The target, a Halobacterial output domain-containing protein: MSTTITLEPADEIPADCRVCHYDELGESAKARLPALTRGPPDSDESSGRQTATADDAFLESLGDCDLVKFTDYYVLSVD
The binder, a nanobody, as it stood at the outset: QVQLQESGGGLVQPGGSLRLSCAASGTGARLYIMGWYRQAPGKERELVASIFGRGRTSYAESVEGRFTISRDNVKNTLYLQMNSLKPEDTAMYYCRDQIRNSWGQGTQVTVSS

Folding the sequences together gives this model.
């Protein structure tokens, strides 16, 4: 069973969120995030949601962050 | 655009348990950062528990150790397991999508002998 990560631009940032900037991330996340945020938009979702398979190295490189600031604020979720 | 509907409230004796559910629906529904709030008569609505997109949770001090927030992203459903209920837990309980600032209509929990 593979892990799936989903990213979506966030309009609101809850006060107790852990927000990490791109520069704080591990190398796997830094390498992949630009492509994930530029990927083709899902035409069924106007939110800019992007979904990808994530290996353990990528997940570890995201640290303990709930949102990431890159070109925008992106909220993260895993399955 | 996300619609939230709570269920599972009711009347329970002190020391009892209840499990609340919050079903999310609507186009593109996905649970990222969700919270359970409660409001007792005459009091401000307060955050009880939060769950974040990668599974991190946090709880109000008054409920920690007794309540457990969880979710099922396949069913787009948020849960609150409430154990060791006390009369002071009596309140209307609301779920909230904290990214979209959407609220459910609430479910009443009454803890009374």
């Amino acid at each position: 069973m593979s892990t799936t990560i989903t990213l979506e631009p966030a309009d609101e940032i809850p006060a107790d969120c852990r927000v990490c900037h791109y520069d704080e991330l591990g190398e796997s996340a830094k390498a992949r995030l630009p492509a994930l945020t530029r990927g083709p938009p899902d035409s069924d979702e106007s939110s800019g949601r992007q979904t990808a398979t994530a290996d353990d190295a990528f997940l570890e490189s995201l640290g303990d962050c709930d949102l990431v600031k890159f070109t925008d604020y992106y909220v993260l979720s895993v399955d | 655009q996300v619609q939230l509907q709570e269920s599972g409230g009711g009347l329970v004796q002190p020391g009892g348990s209840l499990r609340l559910s919050c079903a999310a629906s609507g186009t593109g529904a996905r649970l990222y950062i969700m919270g359970w709030y409660r409001q007792a008569p005459g009091k401000e609505r307060e955050l009880v528990a939060s769950i974040f997109g990668r599974g991190r949770t946090s709880y109000a001090e008054s409920v920690e150790g007794r309540f457990t927030i969880s979710r099922d992203n396949v069913k787009n459903t948020l849960y609150l397991q409430m154990n060791s209920l006390k009369p002071e837990d009596t309140a209307m309980y609301y779920c909230r999508d904290q990214i979209r600032n959407s609220w459910g209509q609430g479910t009443q929990v009454t803890v009374s002998s």

Residues are numbered sequentially along each chain. The nanobody met the target with its three variable loops, CDR1, CDR2 and CDR3. On the target's side lay strand residues such as Thr6, Glu8, Val75 and Ser77, the helix residues Leu59 and Leu62, and loops carrying Pro14, Asp16 and Asp66. So the site mixed greasy patches with acids, plus two basic residues, Arg18 and Arg49. Structures and outcomes here were all computed, and binding itself was never measured.

In each step, swaps were made on the parent, the best design so far.

### Step 1: p.Arg30Leu with p.Arg54Tyr

With p.Arg30Leu in CDR1 and p.Arg54Tyr in CDR2, predicted affinity fell sharply, so the parent stayed. Arg30 had formed a salt bridge with target Asp79 and hydrogen bonds to Thr6 and Ser77. Arg54's side chain had hydrogen-bonded to the target backbone at Leu59, Leu62, Gly63 and Cys65. The model could not place the new pair reliably. Both swaps removed a positive charge, and leucine cannot replace the salt bridge, which may explain the drop.

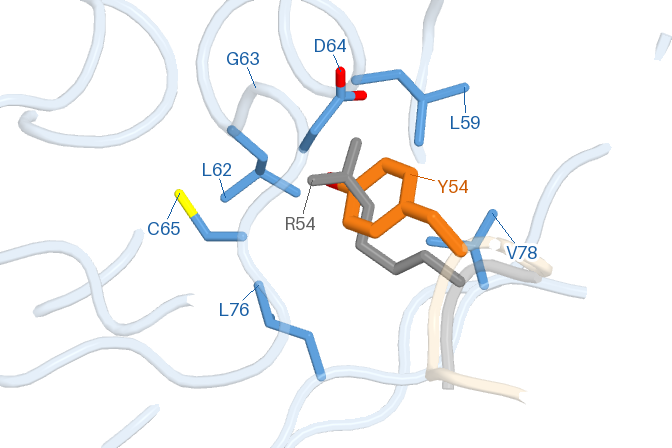
Close-up of p.Arg54Tyr near target Leu59, Leu62, Gly63, Cys65 and Leu76, with the old side chain in gray, the new one in orange and the target in blue. In every panel, a dashed line is a polar contact in that particular model; only those that persist from model to model count as bonds in the text.

### Step 2: p.Tyr32Leu with p.Phe52Val

Next came p.Tyr32Leu in CDR1 and p.Phe52Val in CDR2, and the modelled interaction got much weaker. The parent was kept. Tyr32 had rested against Thr6, Glu8, Val75, Leu76 and Ser77 while hydrogen-bonding to Glu8 and Arg49; Phe52 had covered Asp16, Cys17 and Asp66. No dependable placement came back for the variant. Both replacements were greasy but not aromatic, and leucine cannot hydrogen-bond through its side chain, a likely part of the loss.

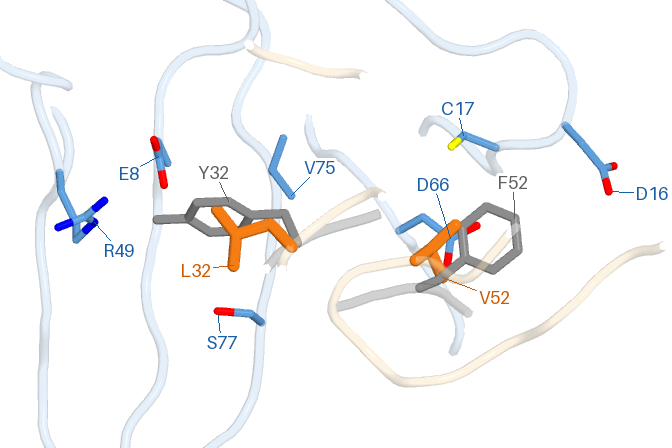
Close-up of p.Tyr32Leu and p.Phe52Val, with target Glu8, Asp16, Cys17, Arg49, Asp66 and Val75.

### Step 3: p.Ser50Trp with p.Arg56Gly

Two CDR2 positions changed here, p.Ser50Trp and p.Arg56Gly. Together they were predicted to impair binding severely, and neither went forward. Ser50 had made only slight contact with target Asp16. Arg56 had done far more: a salt bridge with Asp66, a side-chain hydrogen bond to the backbone of Asp16, and packing against Arg18 despite the like charges. The variant's pose was uncertain. Glycine has no side chain to keep up those contacts, which probably hurt, though the bulky tryptophan could have contributed too.

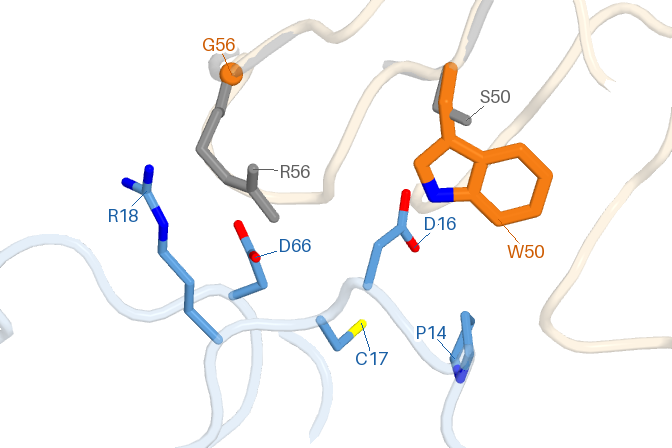
Close-up of p.Arg56Gly and p.Ser50Trp, laid onto the earlier design's pose, with target Asp16, Cys17, Arg18 and Asp66.

### Step 4: p.Arg30Ser with p.Gly53Val

This step joined p.Arg30Ser in CDR1 to p.Gly53Val in CDR2. Computed binding went down by a wide margin, and the parent held its place. Arg30 was still the residue bridging to Asp79, and Gly53 shared a backbone-to-backbone hydrogen bond with target Val78. Where the new residues would settle was unclear. Serine is short and uncharged, so it cannot restore the salt bridge; that offers a plausible reason, but the share due to valine stays unknown.

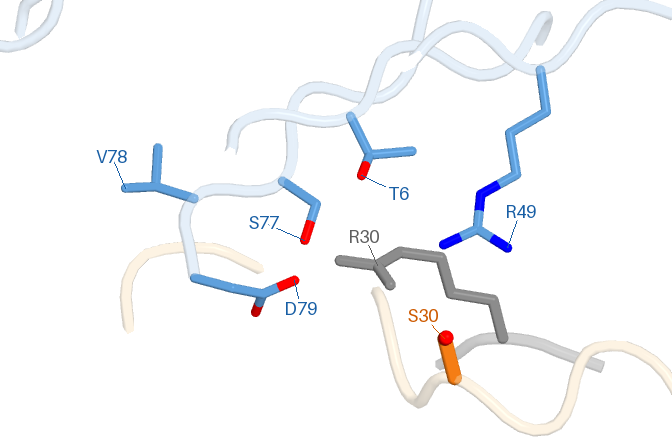
Close-up of p.Arg30Ser, with target Thr6, Arg49, Ser77, Val78 and Asp79.

### Step 5: p.Arg30Asn with p.Phe52Asn

Asparagine went in twice, as p.Arg30Asn and p.Phe52Asn, and predicted affinity dropped heavily. Neither swap was retained. The first replaced the CDR1 partner of Asp79, the second the CDR2 ring lying over Asp16, Cys17 and Asp66. Again the modelled pose could not be trusted. Asparagine is polar but neutral, so it offered neither arginine's charge nor phenylalanine's greasy surface, and that may be why the pair fared badly.

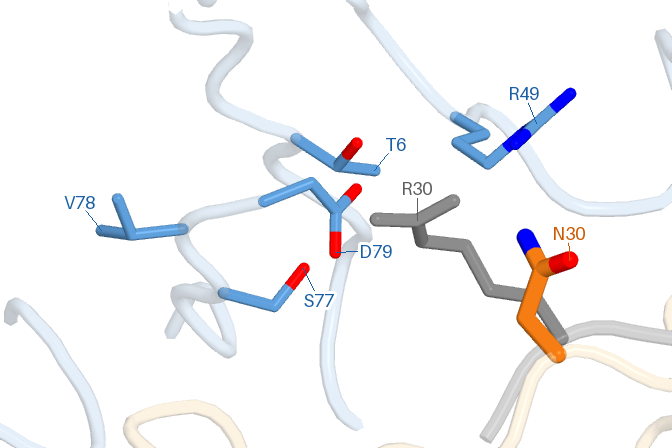
Close-up of p.Arg30Asn, with target Thr6, Arg49, Ser77, Val78 and Asp79.

### Step 6: p.Tyr32Trp with p.Arg54Tyr

Here p.Tyr32Trp in CDR1 was paired with p.Arg54Tyr in CDR2. The modelled interaction became far weaker, leaving the parent unchanged. Tyr32 had combined packing on the strands with hydrogen bonds to Glu8 and Arg49, while Arg54 had reached the backbone around Leu59 to Cys65. The variant gave no reliable contacts to compare. Tryptophan kept an aromatic ring but added bulk, and tyrosine gave up arginine's charge; either could have mattered, and the pairing hides which did.

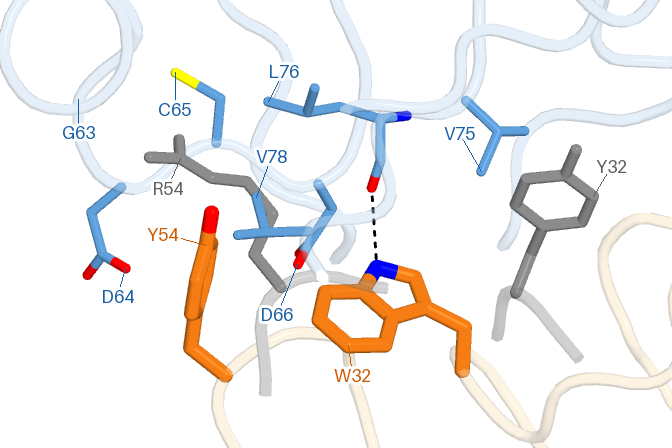
Close-up of p.Tyr32Trp and p.Arg54Tyr, with target Gly63, Cys65, Asp66, Val75, Leu76 and Val78.

### Step 7: p.Gly28Ala with p.Phe52Ser

With p.Gly28Ala in CDR1 and p.Phe52Ser in CDR2, predicted affinity fell, plainly though less drastically than in some other steps. The parent remained. Gly28 had used its backbone to hydrogen-bond to target Arg49, and Phe52 had packed on Asp16, Cys17 and Asp66. The new arrangement was not predicted with confidence. Serine is small and polar, so losing the aromatic surface is one likely cause; the effect of alanine cannot be separated out.

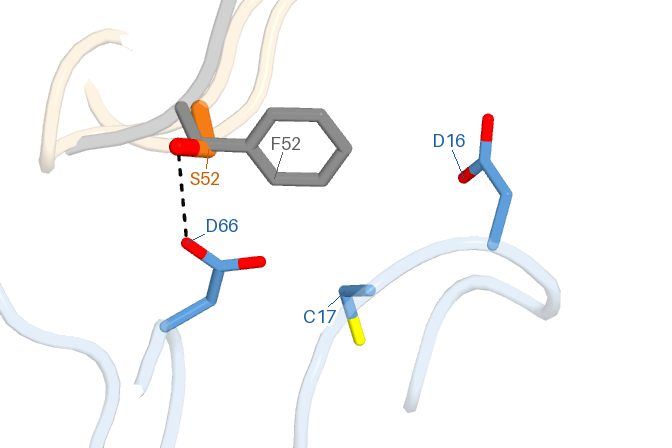
Close-up of p.Phe52Ser, with target Asp16, Cys17 and Asp66.

### Step 8: p.Phe52Trp with p.Arg56Tyr

CDR2 changed at two places, p.Phe52Trp and p.Arg56Tyr, and the pair was predicted to impair binding strongly. It was dropped. Phe52 and Arg56 had both worked around Asp16 and Asp66, one by packing, the other also by charge. No firm pose emerged for their replacements. Tyrosine is neutral and could not keep the salt bridge with Asp66, a probable cost. Tryptophan did keep an aromatic at 52, yet that did not rescue the pair.

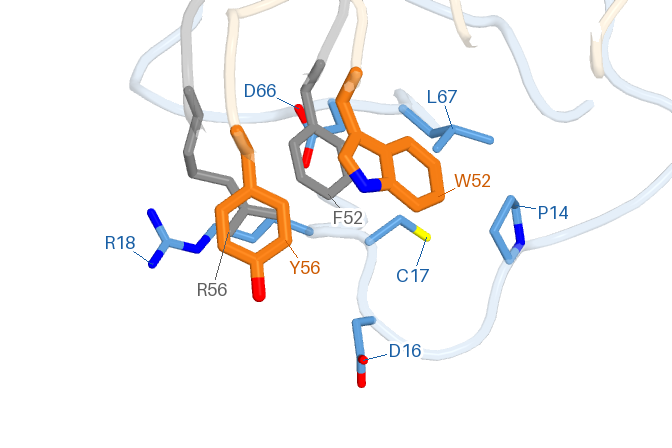
Close-up of p.Phe52Trp and p.Arg56Tyr, with target Pro14, Asp16, Cys17, Arg18 and Asp66.

### Step 9: p.Tyr32His with p.Gln98Arg

Then came p.Tyr32His in CDR1 with p.Gln98Arg in CDR3. This pair was predicted to improve binding, and it became the new parent. His32 kept a hydrogen bond to Glu8, added one to Ser77, and packed on Glu8 and Val75. Gln98 had only brushed Glu12 and Pro14, whereas Arg98 packed on Pro14 and formed a salt bridge with Asp16. That new pairing of opposite charges may have helped, even though Arg30 lost its hydrogen bonds to Thr6 and Ser77.

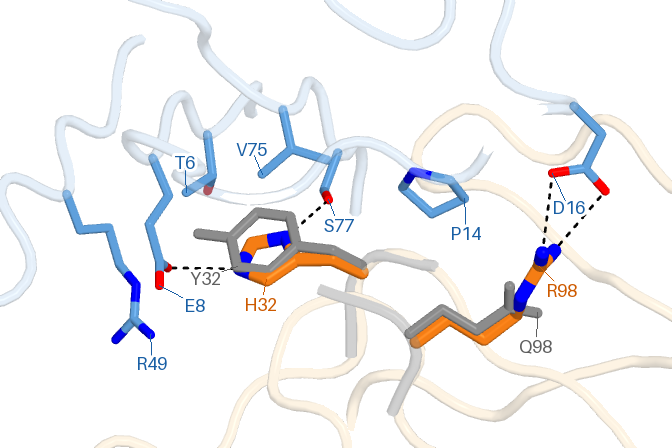
Close-up of p.Tyr32His and p.Gln98Arg, with target Glu8, Pro14, Asp16, Val75 and Ser77.

### Step 10: p.Arg30Ser with p.Arg54Lys

On that parent, p.Arg30Ser and p.Arg54Lys were swapped in together. Computed binding went down clearly, so both were left behind. Ser30 kept only a faint touch on Arg49, without the salt bridge to Asp79. Lys54 still packed on Leu76, and on Val78, but its side chain hydrogen-bonded to the backbone of Gly63 alone, where Arg54 had also reached Leu59 and Cys65. Lysine preserved the charge but not the whole bonding network, which fits the decline.

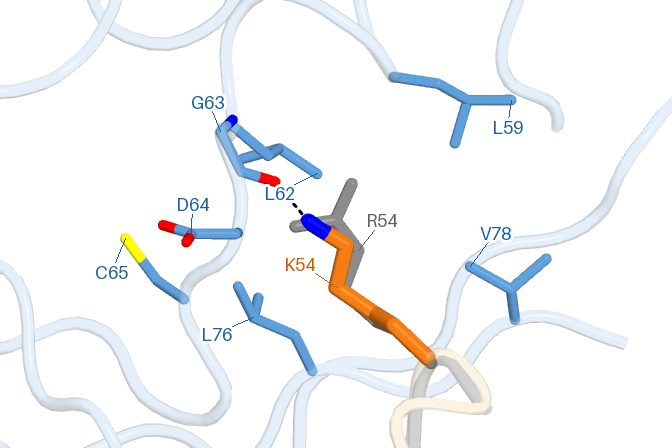
Close-up of p.Arg54Lys, with target Leu59, Leu62, Gly63, Cys65, Leu76 and Val78.

### Step 11: p.Ala29Glu with p.Ser58Tyr

The swaps were p.Ala29Glu in CDR1 and p.Ser58Tyr in CDR2, and the modelled interaction got stronger. Both were carried into the new parent. Oddly, neither new side chain held a steady contact with the target: position 29 had none before or after, and Ser58's slight touch on Asp16 disappeared. The contacts therefore don't explain the gain.

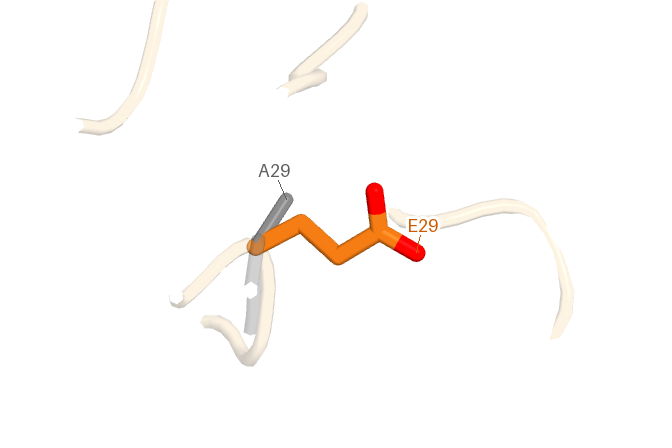
Close-up of p.Ala29Glu, with no target residue near enough to be drawn.

### Step 12: p.Ile99Phe with p.Asn101Trp

Two larger aromatics entered CDR3, p.Ile99Phe and p.Asn101Trp, and predicted affinity was essentially unchanged. The parent stayed. Phe99 kept Ile99's packing on Ala10 and Val75 and added Glu8. Trp101 packed on Glu12 and Pro14, where Asn101 had scarcely met Glu12. Meanwhile His32 lost its packing on Thr6. More contact did not translate into a predicted gain, and the contacts alone don't say why.

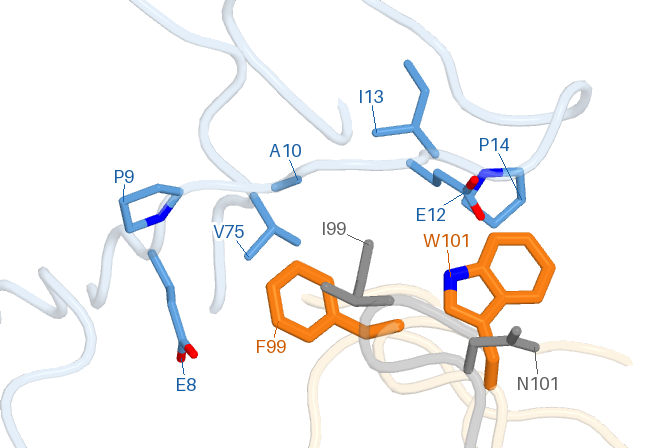
Close-up of p.Ile99Phe and p.Asn101Trp, with target Glu8, Ala10, Glu12, Pro14 and Val75.

### Step 13: p.Gly53Pro with p.Arg100Tyr

Now p.Gly53Pro in CDR2 met p.Arg100Tyr in CDR3. The pair was predicted to impair binding badly, and the parent was retained. Gly53 had held its backbone hydrogen bond with Val78, and Arg100 had formed a salt bridge with Glu8 while sitting near the like-charged Arg49. The replacements had no trustworthy pose. Proline stiffens the backbone and tyrosine lacks the charge for Glu8, so either loss could account for the result.

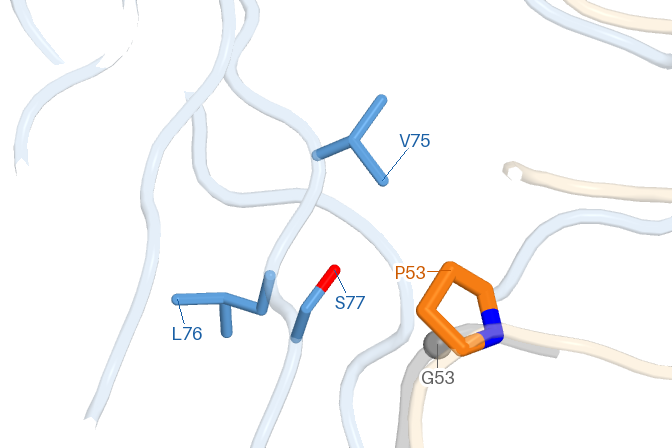
Close-up of p.Gly53Pro, with target Val75, Leu76 and Ser77.

### Step 14: p.Arg54His with p.Ile99Arg

For p.Arg54His in CDR2 and p.Ile99Arg in CDR3, computed binding went down steeply, and neither was kept. Arg54 had been hydrogen-bonding to the backbone of Leu59, Gly63 and Cys65, and Ile99 had packed on Ala10 and Val75. The model was unsure where the variant sat. Arg99 put a charge where a greasy side chain had met greasy neighbors, a poor match that may have contributed alongside the loss of Arg54.

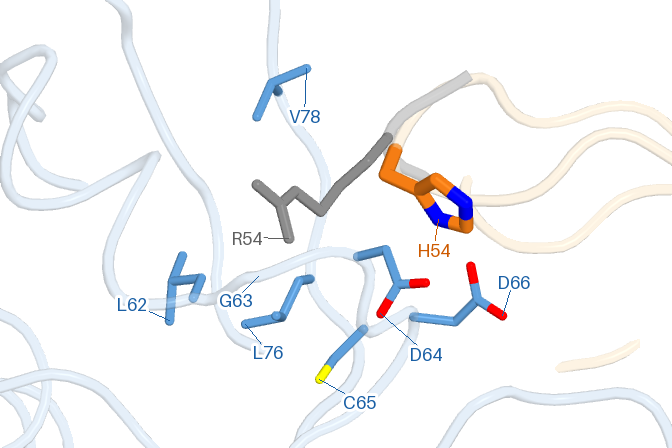
Close-up of p.Arg54His, laid onto the earlier design's pose, with target Leu62, Gly63, Cys65, Leu76 and Val78.

### Step 15: p.Arg30Tyr with p.Asn101Ser

With p.Arg30Tyr in CDR1 and p.Asn101Ser in CDR3, predicted affinity rose, and the pair formed the new parent. Tyr30 gave up the salt bridge with Asp79 but hydrogen-bonded to it, and packed on Thr6, Arg49, Ser77 and Asp79. Ser101 packed on Glu12. Elsewhere, the framework residue Arg71 gained a side-chain hydrogen bond to the backbone of Val78, while Asn73 lost its bond to Asp79. Tyrosine's ring, able to pack and hydrogen-bond at once, may have made up for the lost charge.

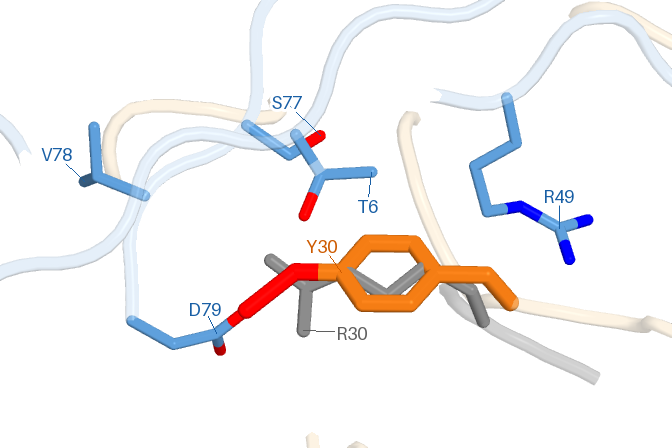
Close-up of p.Arg30Tyr, with target Thr6, Arg49, Ser77, Val78 and Asp79.

### Step 16: p.Tyr30Glu with p.Phe52Tyr

The swaps p.Tyr30Glu and p.Phe52Tyr made the modelled interaction much weaker, so the parent stood. Glu30 retained only a marginal contact with Arg49. Tyr52 gained a hydrogen bond to Asp16 and still packed on Asp16 and Cys17, but no longer on Asp66. Arg71 also lost its bond to Val78. A negative side chain near Asp79 would be expected to be unfavorable, which may underlie much of the fall.

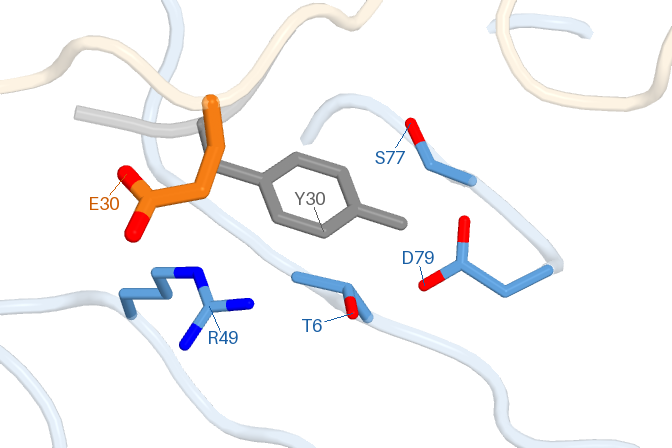
Close-up of p.Tyr30Glu, with target Thr6, Arg49, Ser77 and Asp79.

### What this target wants

The best design overall was the parent left by step 15, with predicted binding far better than at the outset: QVQLQESGGGLVQPGGSLRLSCAASGTGEYLHIMGWYRQAPGKERELVASIFGRGRTYYAESVEGRFTISRDNVKNTLYLQMNSLKPEDTAMYYCRDRIRSSWGQGTQVTVSS

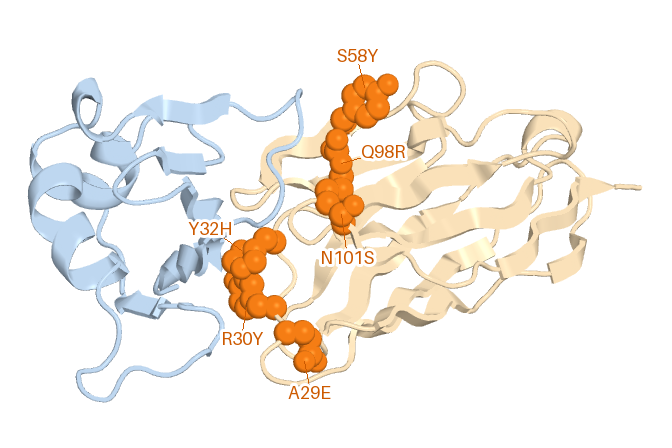
The whole final complex, target in pale blue and binder in pale orange, with the side chains that differ from the start shown as orange spheres.

Swaps always came in pairs, so these lessons are what the predictions favor, not proofs for single residues.

In CDR2, they favor keeping Phe52 against Asp16, Cys17 and Asp66: smaller, polar and other aromatic replacements all came in losing pairs. They favor arginine at 54, where a long, charged side chain reached the backbone of Leu59, Gly63 and Cys65; lysine, histidine and tyrosine all fared worse. Arg56 suited Asp66 and Asp16, and Gly53 is best left alone for its backbone bond with Val78.

In CDR1, position 30 favored tyrosine, which could pack and hydrogen-bond beside Asp79. Small, greasy or negative side chains there came with losses. At 32, histidine bonding to Glu8 and Ser77 did well, while leucine and tryptophan did not.

In CDR3, arginine at 98 suited Asp16, and Arg100 suited Glu8. Position 99 wants a greasy side chain facing Ala10 and Val75: phenylalanine was tolerated, arginine came with a large loss. Serine at 101 was part of a gain, but tryptophan's extra contact brought none.

Overall, the predictions favor positive charge opposite the target's acids, an aromatic at 52, and a greasy residue at 99. They warn against negative charge near Asp79 and against trading away the arginines at 54 and 56. The gain with Glu29 and Tyr58 remains unexplained, so it is best not made into a rule.